# Mutating a minibinder against a WD repeat protein

The starting design is a 91-residue minibinder that sets its strands against WD repeat-containing protein 44-like from Mesangiospermae, possibly a single domain of it.

Target: MNGFFGSDGDFMESPVTCVQFNPVNDKYFISGSIDGKVRIWEIPHCQVVDWTDVREIVTAVCYQPDGQGGIVGSMTGNCRFYDASDNHLQLVKQICLQGKKKSPGKRITGFQFSPSDPTKLMVTSADSQVRILDGFDVIFKYRGGCSTPISCH

Starting design: SNKILAIKRIPLGENIFQLIISLSNGSQSVTIIEAKSADEFVEKAQKEVEKFLKKNGLGKYAEEAKEAVKKRFGKIPHDSLIPHAILFKMN

This is the structural model for those sequences.
């Protein structure tokens, strides 16, 4: 049932790929998995409170700074925005950051909200692009490996 | 209070990884690791995990956490593009 661990070891039904603790309520965290499921977990019982299936490998997860939303990145560059009020996931919006070319998908590697402006989200992907989103809109796009992507979540 | 330790291995490029170590209380360490093999990654990640735990007064969990890093991250193919995370409940 729970993929949690104590002193003698732990397990998950499927490998966990990403995880972030709720920034305002330390009783919860969100996880992604190879099985395509996004799960919200309750501490200390380590039980799944809610889940959704994005049907592709999840590579990044992040709570909104207010803890009331979630953002899910995938192996193919899709970003899904969820309402997570009361720790129940409801899809609000899906956007594809791939652009319009022929390249295979670019996995999302991380999310980071601006510390000075929580309406701005930095999204990093494996093609060395960094995008800044305002809500659901890409407002800036950078190409450059020297600004090493930092996933805080 | 029950603390959860999360250790994330995020492939960024050839032989380049981001290691993120987090506690449920909000403490976090983010490190870029260059490693040419799974064994080299595990060795470097074990050092960072031990350093993080000792800095946070959790040194008594260091050996158990290092073993989990070896068991879970040591089996990942070095060229895998899939991120992996370990969740570790501390009593």
């Amino acid at each position: 049932m729970n993929g949690f661990f104590g002193s003698d070891g732990d397990f998950m039904e499927s490998p966990v790929t990403c995880v972030q603790f709720n920034p305002v309520n330390d009783k919860y965290f969100i996880s992604g998995s190879i099985d395509g499921k996004v799960r919200i977990w309750e501490i200390p019982h380590c039980q799944v409170v809610d889940w959704t299936d994005v049907r592709e490998i999840v590579t990044a997860v992040c709570y909104q700074p207010d803890g009331q939303g979630g953002i899910v990145g995938s192996m193919t560059g899709n970003c899904r925005f969820y309402d997570a009020s009361d720790n129940h996931l409801q899809l609000v919006k899906q956007i594809c950051l791939q652009g319009k070319k022929k390249s295979p998908g670019k996995r999302i590697t991380g999310f980071q909200f601006s510390p000075s402006d929580p309406t701005k989200l930095m999204v990093t992907s494996a093609d060395s692009q960094v995008r800044i989103l305002d809500g659901f809109d890409v407002i800036f796009k950078y190409r450059g490996g020297c600004s090493t992507p930092i996933s805080c979540h | 209070s029950n603390k959860i330790l999360a250790i994330k291995r995020i492939p960024l490029g050839e032989n380049i990884f981001q290691l993120i170590i987090s506690l449920s209380n909000g403490s976090q360490s983010v490190t870029i690791i260059e490693a040419k093999s799974a064994d080299e990654f595990v060795e470097k990640a074990q050092k960072e995990v031990e350093k993080f735990l000792k800095k946070n007064g959790l040194g008594k969990y260091a050996e158990e956490a290092k073993e989990a890093v070896k068991k879970r991250f040591g089996k990942i193919p070095h060229d895998s593009l899939i991120p992996h995370a370990i969740l570790f409940k501390m009593n």

All structures and outcomes here are computed, and none is measured.

Binder residues I4, A6, S22 and S24 gather around target F21, while L81, I82, P83, A85 and L87 form another run of contacts. Binder K8, P11 and A85 hydrogen-bond to target V19, R107 and V16, respectively. This design begins as the current lead, and every mutation is in the binder.

## Q18->F + K89->R

Problem: Q18 (strand 2) and K89 (strand 4) hydrogen-bond to the backbone of target S151 and P44, respectively. Would Q18->F + K89->R bind any differently from the current lead?

Solution: Yes, it is predicted to bind far more weakly. No reliable pose emerges. Lost hydrogen bonds may contribute, but neither mutation can be singled out.

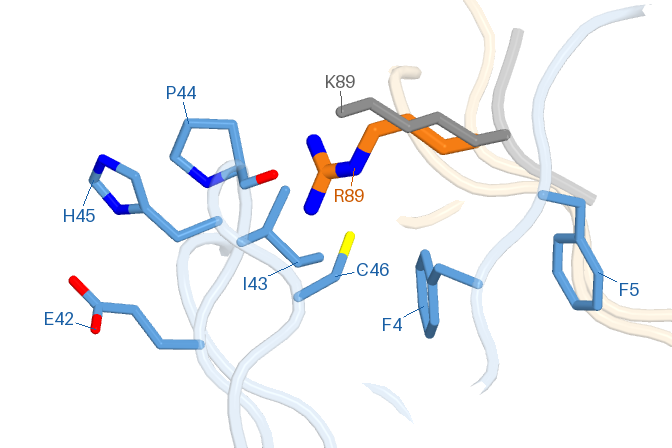
K89->R laid onto the earlier pose near target I43, P44 and H45, with the old side chain gray, the new one orange and target residues blue. Dashes in these pictures mark polar contacts in a single prediction; the text follows the consensus of the predictions, so the two can differ.

## I4->L + S24->P

Problem: I4 (strand 1) rests against target F21 and I43, and loop residue S24 against target F21. Were the binder to carry I4->L + S24->P, how would it fare?

Solution: Likely better, and this mutant becomes the current lead. Both positions keep their contacts, and L4 also reaches target F5 and F29. Leucine may fit this hydrophobic patch better, and proline may stiffen the loop, though their contributions are not separated.

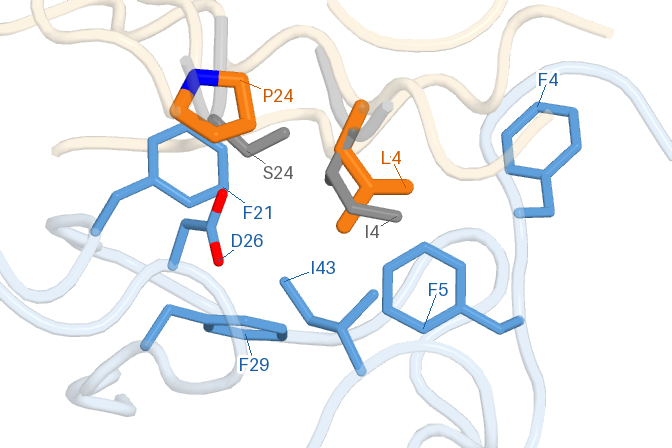
I4->L + S24->P beside target F5, F21, F29 and I43.

## H84->M + F88->V

Problem: In strand 4, H84 grazes target V16 and T17, while F88 has no lasting contact. Does H84->M + F88->V enhance binding?

Solution: No, predicted binding is essentially unaltered, and the lead stays. The pose shifts: M84 meets target P15 and A85 meets target C18, but L4 leaves target F5. These changes may offset each other.

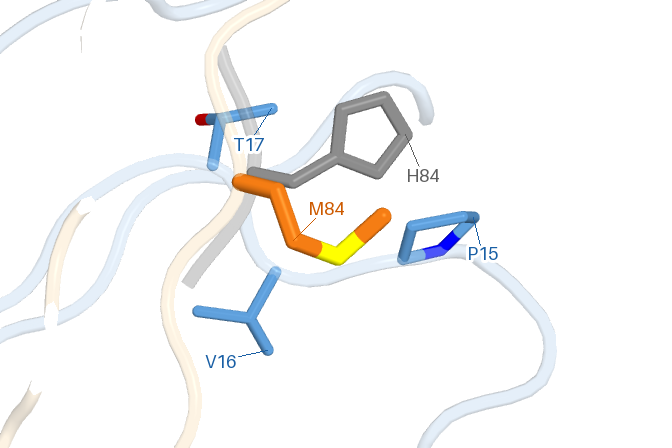
H84->M beside target P15, V16 and T17.

## L81->V + L87->E

Problem: Loop residue L81 lies against target P104 and R107, and L87 (strand 4) against target F5, V19 and F29. If we introduce L81->V + L87->E, does binding go down?

Solution: Yes, predicted binding drops sharply, with no dependable pose. Burying a charged glutamate among hydrophobic side chains is a plausible cause, although the shorter valine may also cost contact.

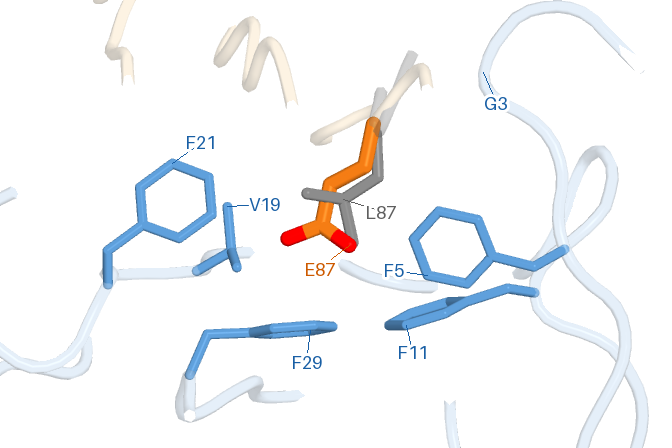
L87->E laid onto the earlier pose among target F5, V19 and F29.

## S22->R + L23->F

Problem: In strand 2, S22 sits against target F21, which L23 only brushes. If S22->R + L23->F were made, would the binder lose grip?

Solution: Yes, its modelled grip would loosen greatly. Both new residues merely skim target F21, and the binder shifts. It gains contacts with target F11 and D10, including a salt bridge from R72, but L4 and L87 lose target F5, and L12 loses target T109. Arginine may be too bulky where serine fits.

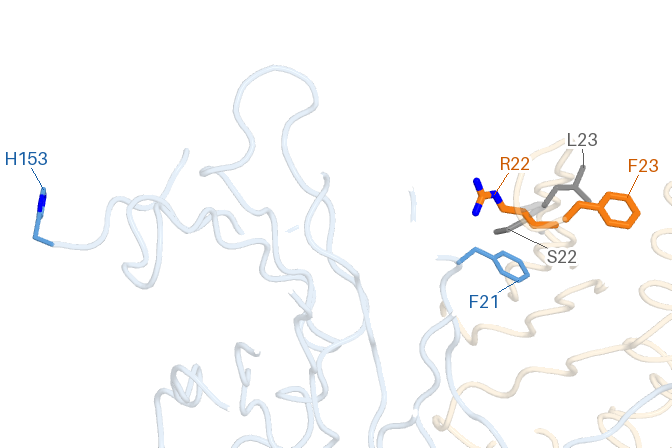
S22->R + L23->F near target F21 and H153.

## L81->D + P83->N

Problem: In the loop before strand 4, L81 contacts target P104 and R107, and P83 contacts target T17 and T59. Would L81->D + P83->N change how the binder binds?

Solution: Yes, it is expected to bind much more weakly, and its placement is uncertain. Aspartate could in principle pair with target R107, but losing two nonpolar side chains and proline's rigidity probably outweighs any such attraction.

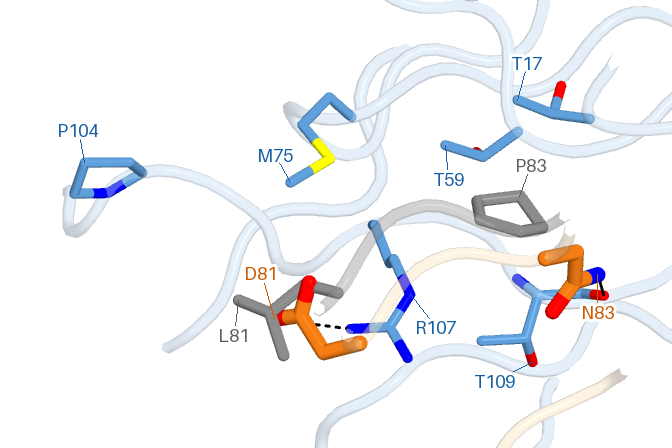
L81->D + P83->N with target T17, T59, P104 and R107.

## Q18->F + I82->L

Problem: In the current lead, Q18 (strand 2) hydrogen-bonds to the backbone of target P149, and loop residue I82 touches target I34 and I57. How would a binder carrying Q18->F + I82->L fare?

Solution: Likely far worse than the lead, with no trustworthy pose. Two poor mutants now share Q18->F, which casts suspicion on it, but each also carries another mutation at the interface.

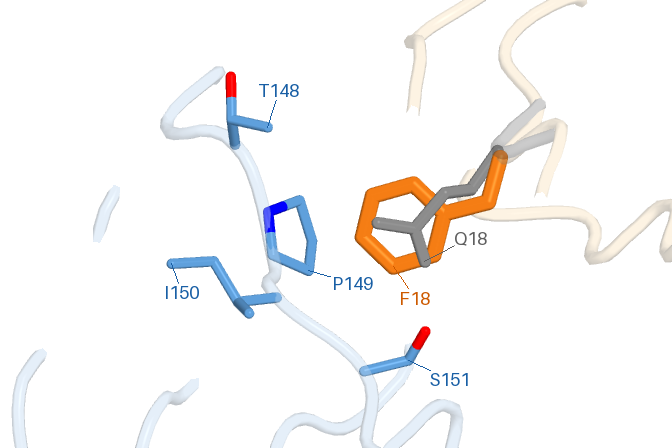
Q18->F laid onto the earlier pose near target P149, I150 and S151.

## Q18->Y + V30->S

Problem: Q18 bonds to the backbone of target P149, while V30 (strand 3) just reaches target H153. Does Q18->Y + V30->S enhance binding?

Solution: No, computed binding is about the same, so the lead is kept. Neither new residue holds a contact, and L4 loses target F5. The Q18 hydrogen bond thus appears dispensable, and an aromatic ring tolerable. The contacts do not explain why the phenylalanine mutants fare so differently.

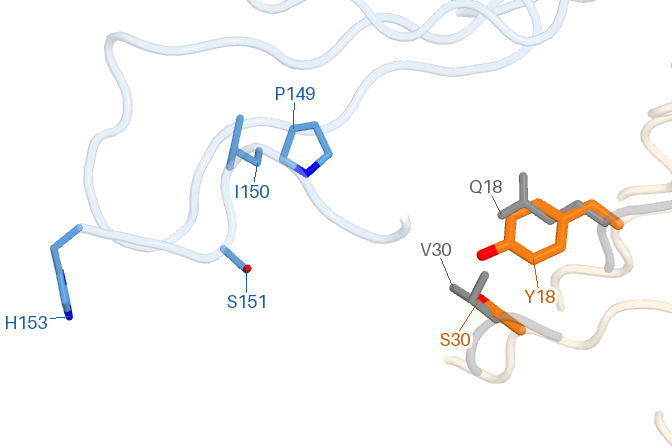
Q18->Y + V30->S near target P149, S151 and H153.

## N2->Q + P11->E

Problem: Binder loop residue N2 has no stable contact, and the backbone of P11 (strand 1) hydrogen-bonds to target R107. If we introduce N2->Q + P11->E, does binding go down?

Solution: Yes, it is predicted to drop. Q2 reaches target I43, and E11 forms a salt bridge with target R107 in place of the backbone bond. A charge pair may not repay the loss of the backbone geometry that proline sets, though Q2 could contribute too.

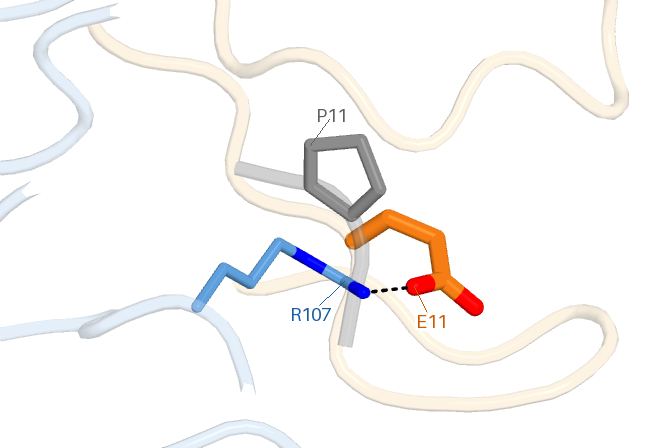
P11->E beside target R107.

## N2->F + R72->Y

Problem: Binder N2 makes no lasting contact, and R72 (helix 2) grazes target M12. Would the N2->F + R72->Y mutant lose grip?

Solution: No, its predicted grip stays about the same, and the lead is unchanged. F2 rests on target I43 and P44, Y72 meets target G3, and L87 gains a backbone hydrogen bond to that glycine. These contacts may be too peripheral to matter.

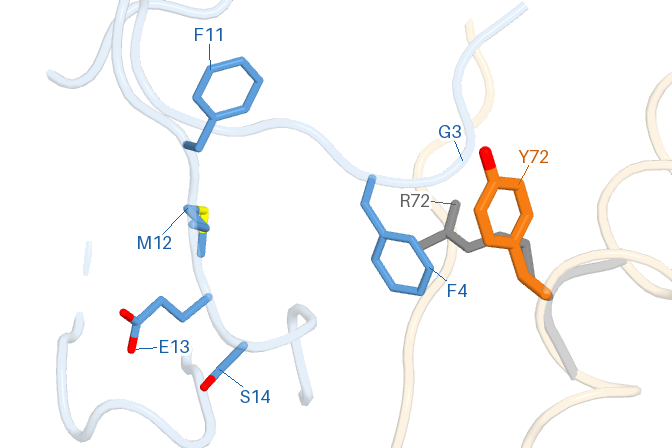
R72->Y near target G3, F4 and M12.

## K8->Q + E64->Q

Problem: K8 (strand 1) hydrogen-bonds to the backbone of target V19 and lies against target V19 and H153; E64 (helix 2) has no regular target partner. Would K8->Q + E64->Q bind any differently?

Solution: Yes, more strongly by prediction, and this mutant becomes the current lead. Q8 keeps both interactions with target V19 but leaves H153, while Q64 stays unengaged. Glutamine may supply the hydrogen bond without the cost of partly burying a charge, although an indirect effect of Q64 remains possible.

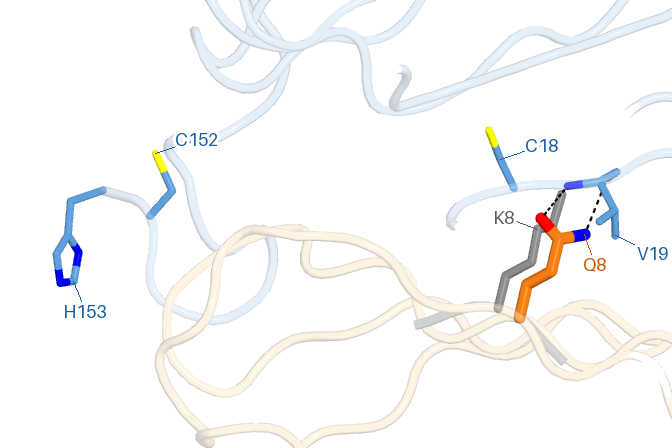
K8->Q beside target V19 and H153.

## K55->E + R72->H

Problem: Neither K55 (helix 1) nor R72 (helix 2) steadily touches the target in the current lead. Were the binder to carry K55->E + R72->H, how would it fare?

Solution: Likely on par with the lead, which is retained. H72 brushes target D10, I82 gains target I57, and A85 gains target V19. Both mutated positions seem to contribute little to the interface.

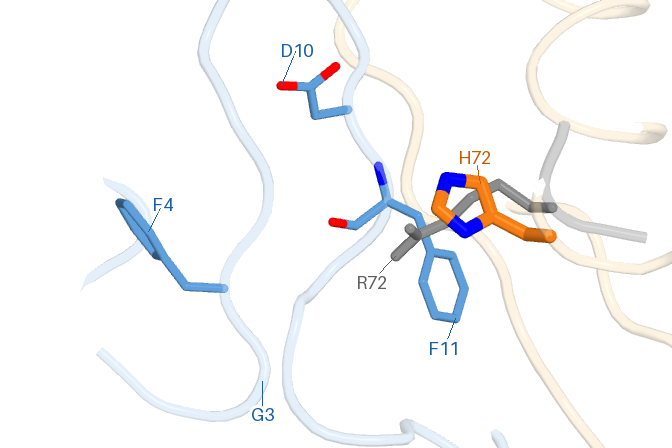
R72->H near target D10 and F11.

## L4->Q + A85->I

Problem: L4 (strand 1) nestles among target F21, F29 and I43. A85 (strand 4) touches target V16, and their backbones share a hydrogen bond. Does L4->Q + A85->I enhance binding?

Solution: No, it greatly reduces predicted binding and leaves the pose unresolved. Glutamine brings a polar group to a hydrophobic patch, while isoleucine may crowd the backbone pairing. Either could be responsible.

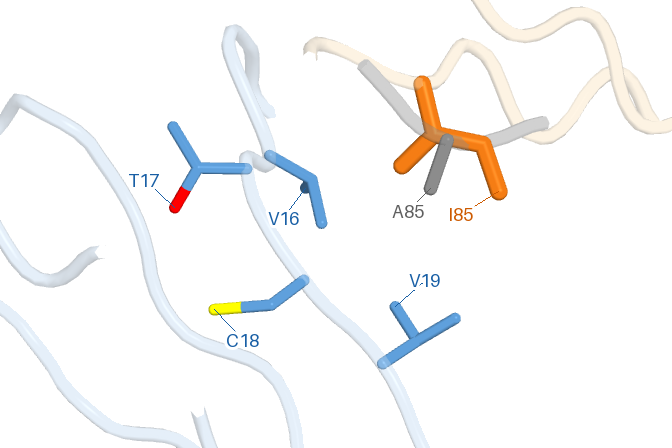
A85->I laid onto the earlier pose beside target V16, T17, C18 and V19.

## L23->F + A68->M

Problem: L23 (strand 2) skims target F21, and A68 (helix 2) has no consistent contact. If we introduce L23->F + A68->M, does binding go down?

Solution: No, computed binding holds steady, and the lead stays. In a shifted pose, F23 still skims target F21, M68 reaches target D8 and D10, and V30 and A85 gain target S151 and V19, respectively. Tolerance of L23->F here points to S22->R as the likelier cause of that earlier pair's drop.

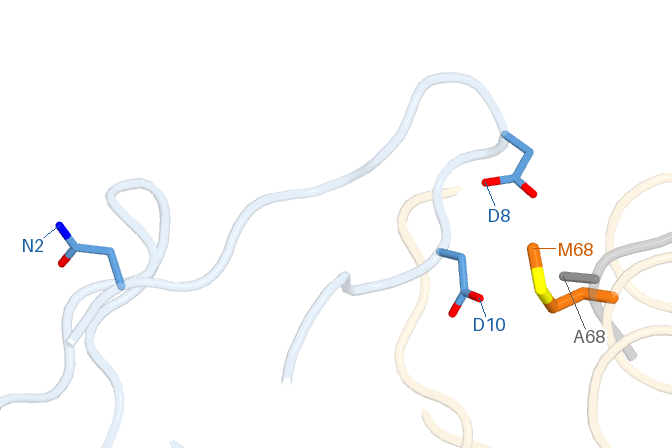
A68->M near target N2, D8 and D10.

## G13->S + F88->Y

Problem: G13 (strand 1) and F88 (strand 4) both lack a persistent target contact. If G13->S + F88->Y were made, would the binder lose grip?

Solution: No, its grip is expected to stay much the same, and the lead stands. Neither new side chain engages the target, which probably explains why the added hydroxyl groups matter little.

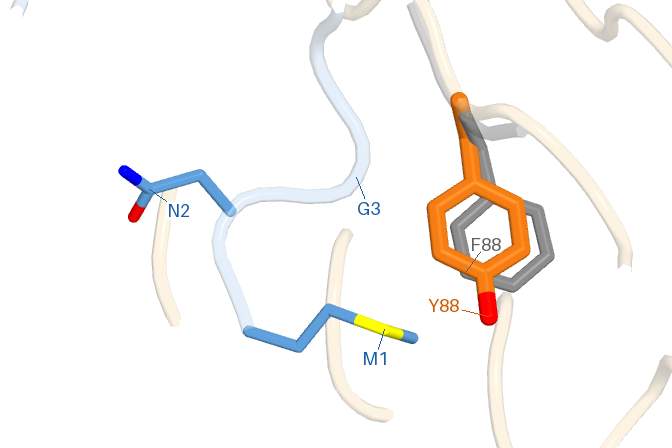
F88->Y near target M1, N2 and G3.

## I16->T + L23->H

Problem: In strand 2, I16 leans on target T148 and L23 lightly touches target F21. Would I16->T + L23->H bind any differently from the current lead?

Solution: No, essentially no differently in the prediction, so it is not adopted. The pose shifts, T16 loses target T148, and H23 still only grazes target F21. Neither position appears to need a hydrophobic side chain.

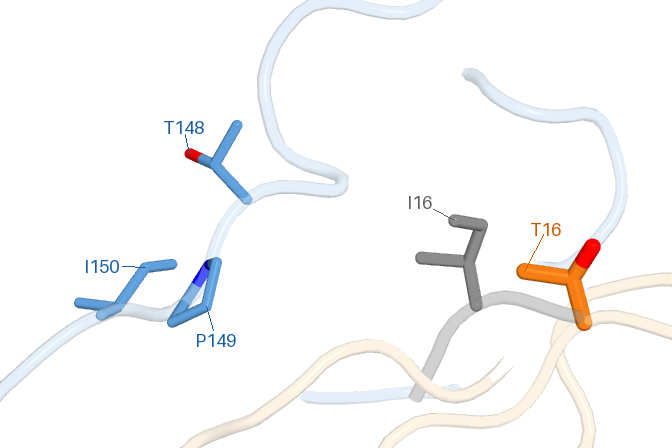
I16->T near target T148, P149 and I150.

## I4->L + K8->Q + S24->P + E64->Q

The best design overall carries these four mutations. It is predicted to bind far better than the start, with a confidently modelled interface.

Final design: SNKLLAIQRIPLGENIFQLIISLPNGSQSVTIIEAKSADEFVEKAQKEVEKFLKKNGLGKYAEQAKEAVKKRFGKIPHDSLIPHAILFKMN

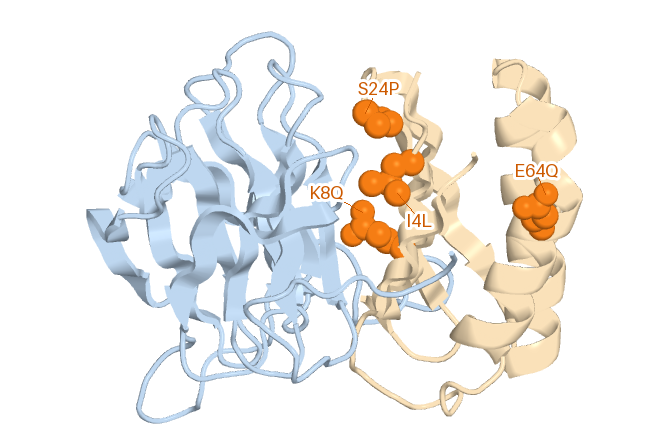
The final complex, with the target pale blue, the binder pale orange and the side chains that differ from the start as orange spheres.

## What this target wants

The predictions favor hydrophobic cover for target F5, V19, F21, F29 and I43, supplied by leucines at binder positions 4 and 87. Compact binder residues A6, S22 and P24 complete the fit around target F21. The binder's L81, I82 and P83 loop is best kept nonpolar, against target R107, I34, T17 and T59.

They also favor three hydrogen-bond anchors: neutral glutamine at binder position 8 to the backbone of target V19, the backbone of proline at 11 to target R107, and the backbone of a small alanine at 85 to target V16.

Changes to avoid, each inferred from paired mutations, are polar or charged residues at binder positions 4, 81, 83 and 87, bulk at 22 and 85, glutamate at 11 and possibly phenylalanine at 18. Positions 13, 16, 23, 55, 68, 72, 84 and 88 tolerate the substitutions tried, but extra contacts at the margins bring no clear predicted gain.